# Mutating a minibinder against the ribonuclease VapC

The target is ribonuclease VapC from an Actinomycetes bacterium, and its sequence here may cover only one domain.

Target sequence: MARVVLDTDVLIDHLGGRDALSSEFSGSSYSTVTRAELYGGKQADESIIDRLLDQFDEVSVDRLVAEEAGRIRLEFGVRLPDALIAATAICVKRPLFTRNVRDFRRIKRLRLHPSDR

Starting minibinder, 81 residues: MSEKEKEIRKRLFEFIKSDYEPVKAFGDEFLEEFKEFALASFLAVFQKQLKGYSLEEAEKIFEEVFELFLKELKKEKKKEQ

Modelled complex:
């Protein structure tokens, strides 16, 4: 089992029928920022989003995640939603799985899941 | 059964087989977890094809196809002995 933090774009691709997410990622985590982004998108009805996200562990933006995201944003200049997702991965000590490797690679404390998908 | 539903079932069977391959080595104890994940994936990935189907109807299709997958999996294990 590959236990990672899933970036929003991975789940958007899955919901769009592109590059479907493998069952080997069962039990991975996602940030409540990702739930907000999916709910605010047009990729699926909320019931489908809920059923999908029920396969993973939800991580809230708590004080520790928020403080770390602020440090990441200040130090590396990334957008706040990306900083929050990166901070989640750092705080739960799991690699981030993202289609947008270039934007996250500059965050030196962040581990990235090796992916060419 | 409609031609649309026949195509859904064929594609779902292939989808389940393909999705199982990476977790095959974890053995039968993971089949229930795999089933739950595969159902969630089916509902997400097949949204366009499932237009006109209720959730209950889609879940029934999944259950029936998953049972066929399990039967094929049992046959393959017996051949490998």

The site combines target loop residues, including M1, L15 to G17, A20 to E24, S26, Q43, A44 and F56, with the helical residues H14, I48, R51, L52 and Q55. The binder lays helix 2 across this surface. Its helix 1 reaches target S23, the following loop meets target M1 and E24, and helix 3 approaches target R51.

All structures and binding outcomes here are computational estimates, and none has been measured. Each step mutates the best design so far and is compared with it.

## Step 1: L43K

Binder L43, in helix 2, rests against target R51. The calculation strongly disfavors lysine here and finds no reliable pose for the variant. Leucine can lie along the hydrocarbon part of an arginine, whereas lysine probably brings two positive charges together. L43 stays.

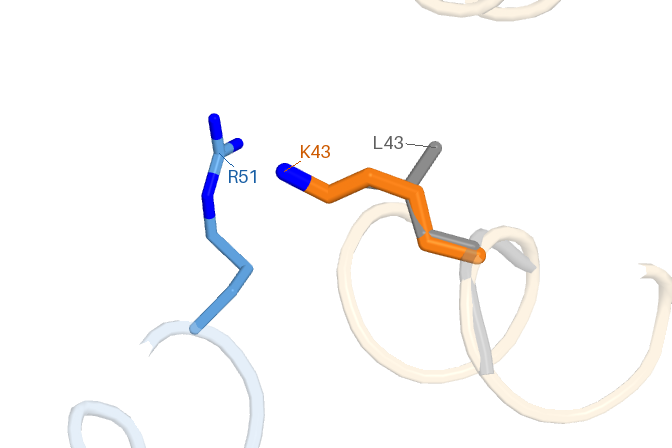
L43K overlaid on the earlier pose beside target R51, with the old side chain gray, the new one orange and the target blue. Dashes in these pictures mark polar contacts in a single prediction; the text counts only contacts that most of the models share.

## Step 2: E59F

This mutation puts phenylalanine in place of binder E59, which forms a salt bridge from helix 3 to target R51. It is heavily disfavored, and the binder can no longer be placed with confidence. The likely cost is the loss of the negative charge that pairs with the arginine, so E59 is retained.

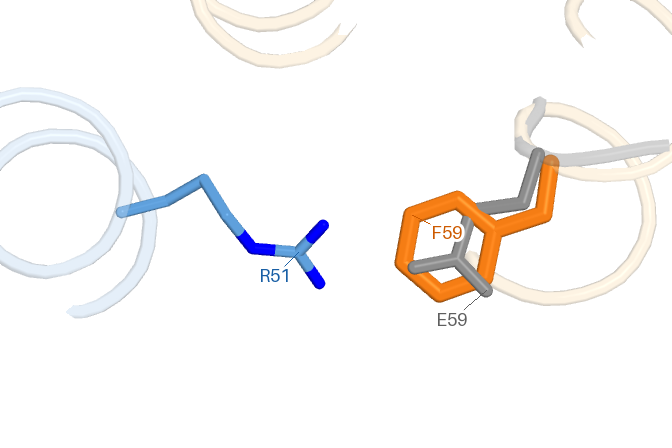
E59F overlaid on the earlier pose, with target R51.

## Step 3: A40V

Binder A40, in helix 2, sits against target R51 and Q55. Valine is strongly disfavored by the calculation and leaves the pose uncertain. The helix may lie too close to the target to admit a branched side chain, and valine also suits helices less well than alanine.

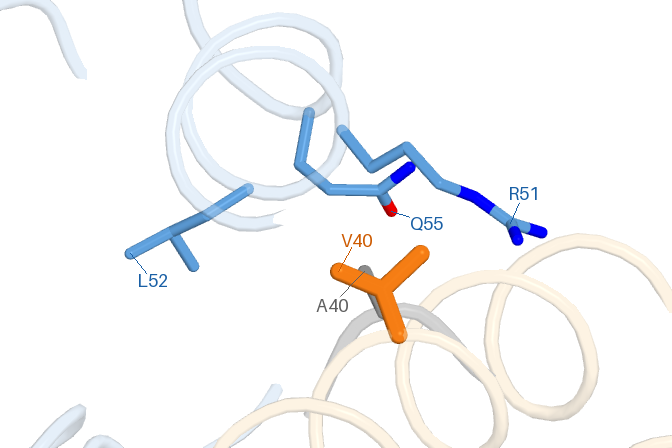
A40V with target R51, L52 and Q55.

## Step 4: Q47G

Glycine replaces binder Q47, a helix 2 residue that hydrogen bonds to the backbone of target L15 and Q43 and contacts target A44 and I48. The mutation is disfavored, though less severely than the preceding ones, and no dependable pose emerges. Removing the side chain presumably gives up these contacts and may loosen the helix.

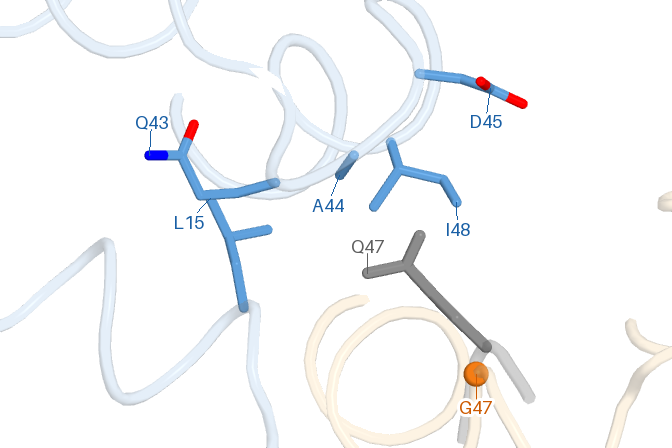
Q47G with target L15, Q43, A44, D45 and I48.

## Step 5: F37M

Binder F37, in helix 2, nestles among target S22, S23, S26, Q55 and F56. The calculation disfavors methionine by a wide margin and cannot settle on a complex. Methionine is hydrophobic too, but its flexible chain probably cannot replace a broad ring that spans two segments of the target.

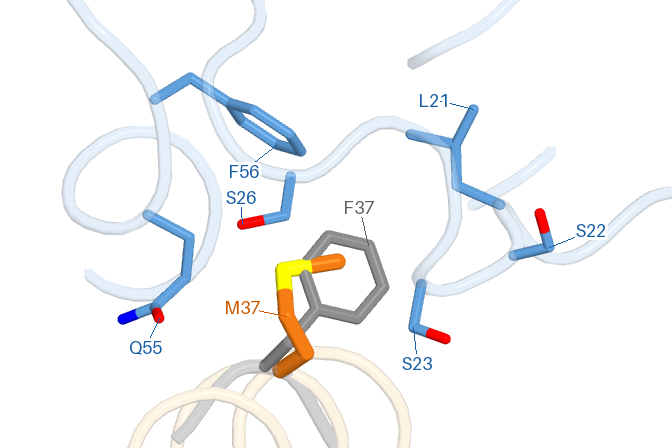
F37M with target L21, S22, S23, S26, Q55 and F56.

## Step 6: F34S, F37W and Q47M

Three helix 2 residues change together. Binder F34 touches target S23, F37 lies between that serine-rich loop and target F56, and Q47 bonds to the backbone of target L15 and Q43. The combination is strongly disfavored, with no trustworthy pose. Lost packing, an oversized ring or lost hydrogen bonds could each contribute, and their effects cannot be separated.

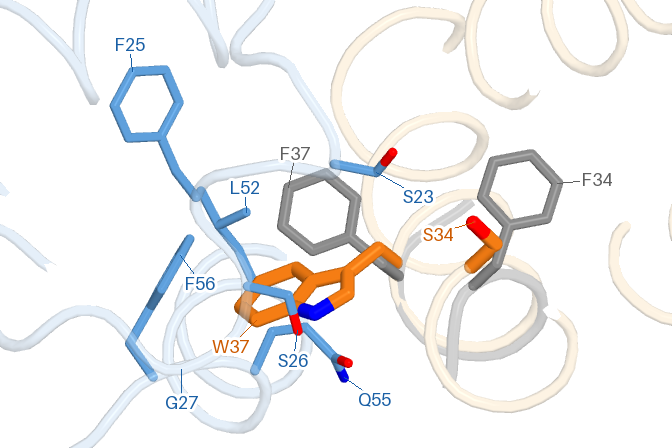
F37W and F34S overlaid on the earlier pose, with target residues including S23, S26, Q55 and F56.

## Step 7: E14N

Binder E14, in helix 1, has no lasting contact with the target. The calculation is essentially indifferent to asparagine. The new residue makes no stable contact either, which probably explains the result. The starting design remains the best design so far.

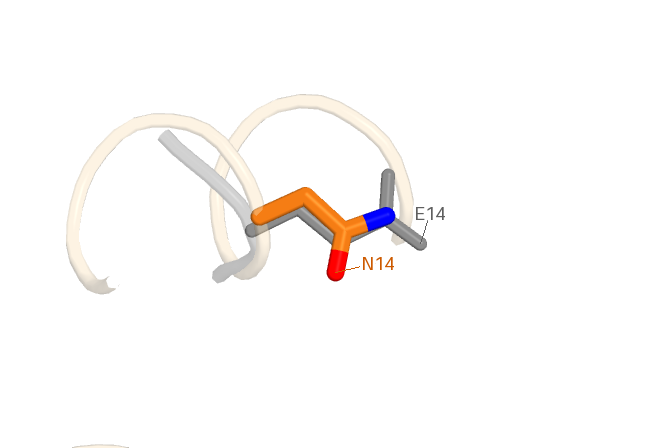
E14N, with no target residue near enough to be drawn.

## Step 8: E36S

Binder E36, in helix 2, only grazes target Q55. Serine is favored by the calculation. S36 hydrogen bonds to target Q55, suggesting that a short hydroxyl side chain meets this amide better than a long, mobile glutamate does. E36S is carried forward.

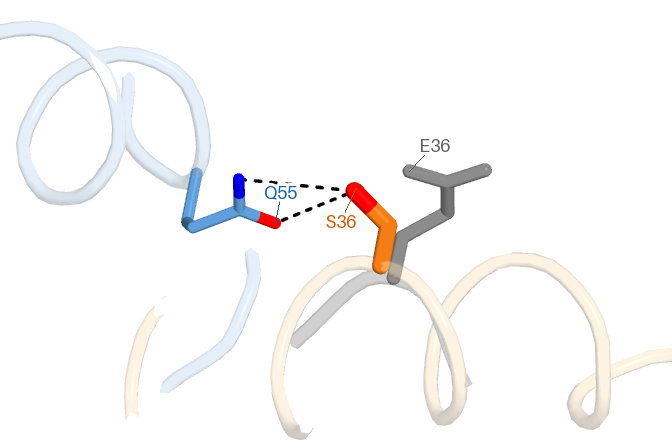
E36S with target Q55.

## Step 9: S36T

Threonine now replaces binder S36, the hydrogen bond partner of target Q55, keeping the hydroxyl and adding a methyl group. The calculation disfavors it. T36 scarcely reaches target Q55, and binder F37 loses a contact with target L21. The branch may turn the hydroxyl away or nudge the helix. S36 stays.

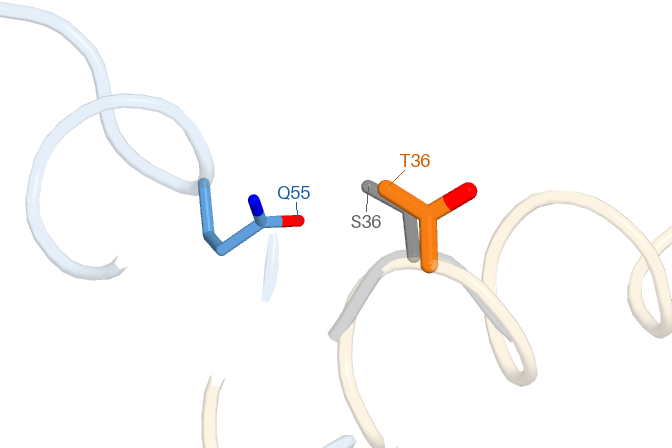
S36T with target Q55.

## Step 10: A44L

Binder A44, in helix 2, lies against target L15. Leucine is heavily disfavored, and the variant has no convincing pose. Although its neighbor on the target is hydrophobic, the larger side chain probably lacks room, much as at binder position 40 one turn earlier.

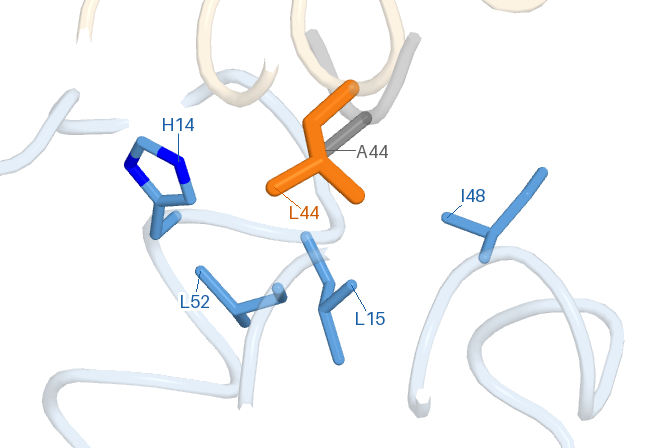
Binder A44L with target H14, L15, I48 and L52.

## Step 11: D19L, F37L and L39R

Binder D19, in helix 1, hydrogen bonds to target S23. Binder F37 contacts target L21 to S23, S26, Q55 and F56, while L39 just brushes target R51. The calculation strongly disfavors the three mutations together and yields no reliable complex. Possible causes include lost side-chain hydrogen bonds at 19, the missing ring at 37 and a positive charge near target R51.

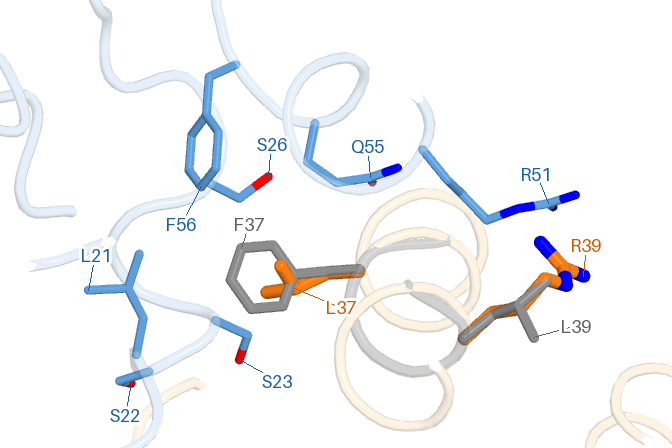
F37L and L39R overlaid on the earlier pose, with target residues including S23, R51, Q55 and F56.

## Step 12: F30L, F37W and S41R

In helix 2, binder F30 lightly touches target S23 and S26, F37 holds its place beside target F56, and S41 hydrogen bonds to target H14. This set is also disfavored by a large margin, with the pose unresolved. Tryptophan and arginine may crowd a closely fitting face, but no single mutation can be blamed.

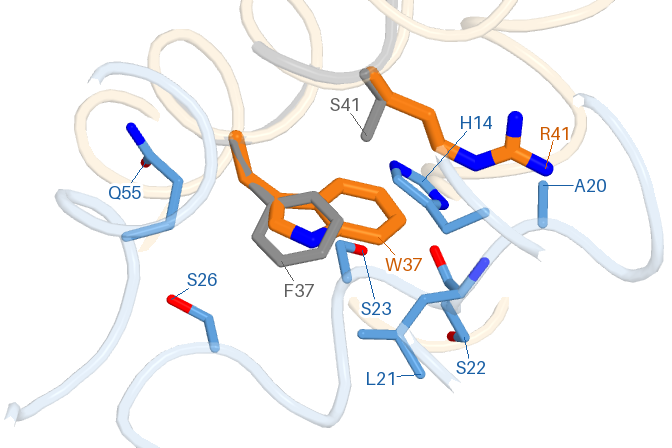
F37W and S41R overlaid on the earlier pose, with target residues including H14, L21, S23 and Q55.

## Step 13: E33R, S36E and F37G

Binder E33 hydrogen bonds to target S26, binder S36 does so to target Q55, and F37 touches both partners. Changing all three is strongly disfavored by the calculation, which cannot place the binder reliably. Losing the ring while altering both polar contacts plausibly undermines this stretch of helix 2. The best design so far still carries only E36S.

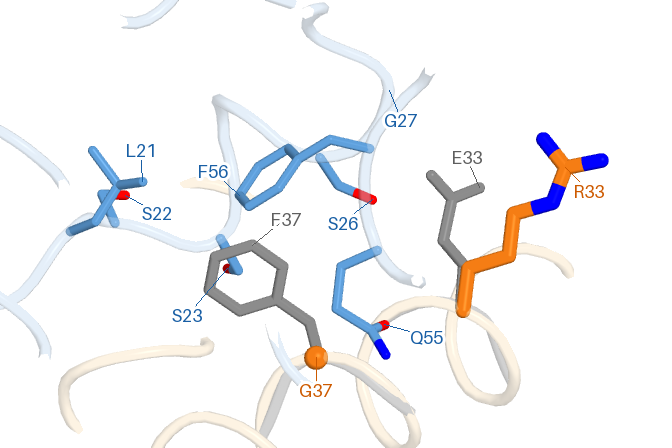
F37G and E33R overlaid on the earlier pose, with target residues including S23, S26, Q55 and F56.

## Step 14: D19Q

Binder D19 concentrates on target S23, touching it and hydrogen bonding to both its side chain and its backbone. The calculation strongly favors glutamine. Q19 bonds to the backbone of target L21 and S23, rests against S22 and S23, and keeps the bond from its own backbone to S23. Elsewhere, binder A40 loses contact with target R51.

Glutamine is longer than aspartate and can donate hydrogen bonds as well as accept them, which probably lets it engage more of the loop's exposed backbone. D19Q joins E36S.

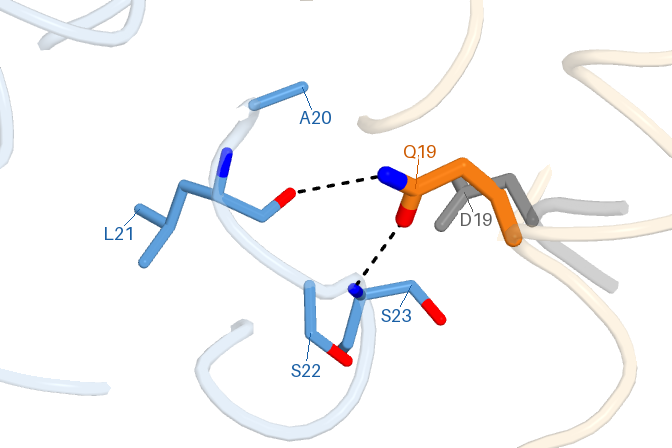
D19Q with target A20, L21, S22 and S23.

## Step 15: Q47L

Leucine replaces binder Q47, which still bonds to the backbone of target L15 and Q43 and touches target A44 and I48. The mutation is strongly disfavored, and no dependable pose is found. Leucine cannot make those hydrogen bonds, and in this sequence its packing apparently does not compensate. The best design so far is unchanged.

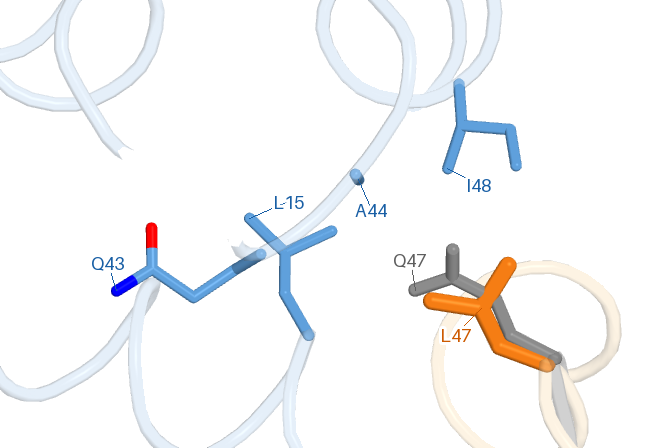
Q47L overlaid on the earlier pose, with target L15, Q43, A44 and I48.

## Step 16: F26E, Q47L and E63D

Binder F26, in the loop, leans on target M1. Binder Q47 has the contacts just described, and E63, in helix 3, has no persistent partner on the target. Together the mutations are favored by the calculation, and all three are kept.

E26 still touches target M1, D63 has no stable target contact, and L47 packs against target L15, A44 and I48. Nearby, binder A44 trades its contact with target L15 for a backbone-to-backbone hydrogen bond with target G16, and binder V45 gains contact with target G17.

This end of helix 2 seems to settle differently, letting leucine use a hydrophobic patch. Since Q47L alone is strongly disfavored, the result appears to depend on F26E, E63D or both, though their contacts do not explain how.

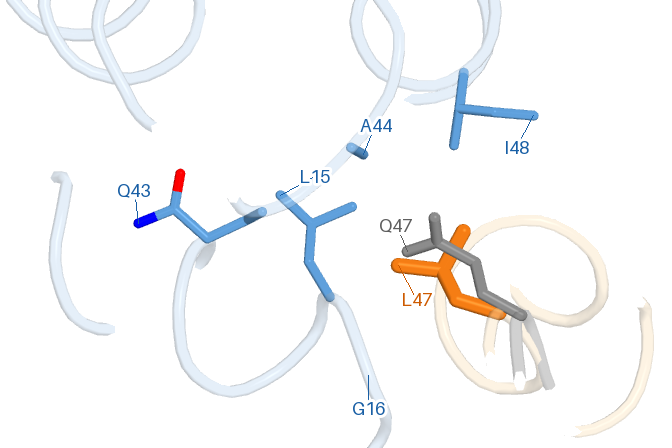
Q47L with target L15, G16, Q43, A44 and I48.

## The best design overall

The design from step 16 carries D19Q, F26E, E36S, Q47L and E63D. The calculation strongly favors it over the start and predicts its interface with confidence.

Final sequence: MSEKEKEIRKRLFEFIKSQYEPVKAEGDEFLEEFKSFALASFLAVFLKQLKGYSLEEAEKIFDEVFELFLKELKKEKKKEQ

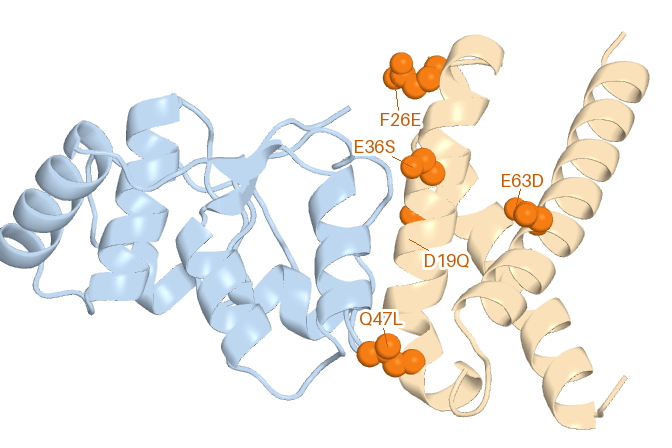
The whole final complex, with the target pale blue, the binder pale orange and the side chains that differ from the start as orange spheres.

## What this target wants from a binder

The predictions favor a closely fitting helix with phenylalanine at binder position 37, between the target's serine-rich loop and its Q55 and F56. Every variant that replaces this residue is strongly disfavored, although only methionine is tested alone. Small residues suit the surrounding face: alanine at 40 and 44, and serine at 36 to bond with target Q55. Binder S41 and E33 add hydrogen bonds to target H14 and S26, respectively, but neither is tested separately.

Beyond this core, the calculation prefers glutamine at binder position 19, where it reaches the backbone of target L21 and S23. Target R51 is best served, among the residues tried, by leucine at binder 43 and glutamate at 59. Binder position 47 depends on context: glutamine supplies hydrogen bonds to the target backbone, while leucine is favored only in the company of F26E and E63D.

The predictions argue against extra bulk at binder positions 36, 40 and 44, glycine at 47, and either adding positive charge or removing the acidic partner beside target R51.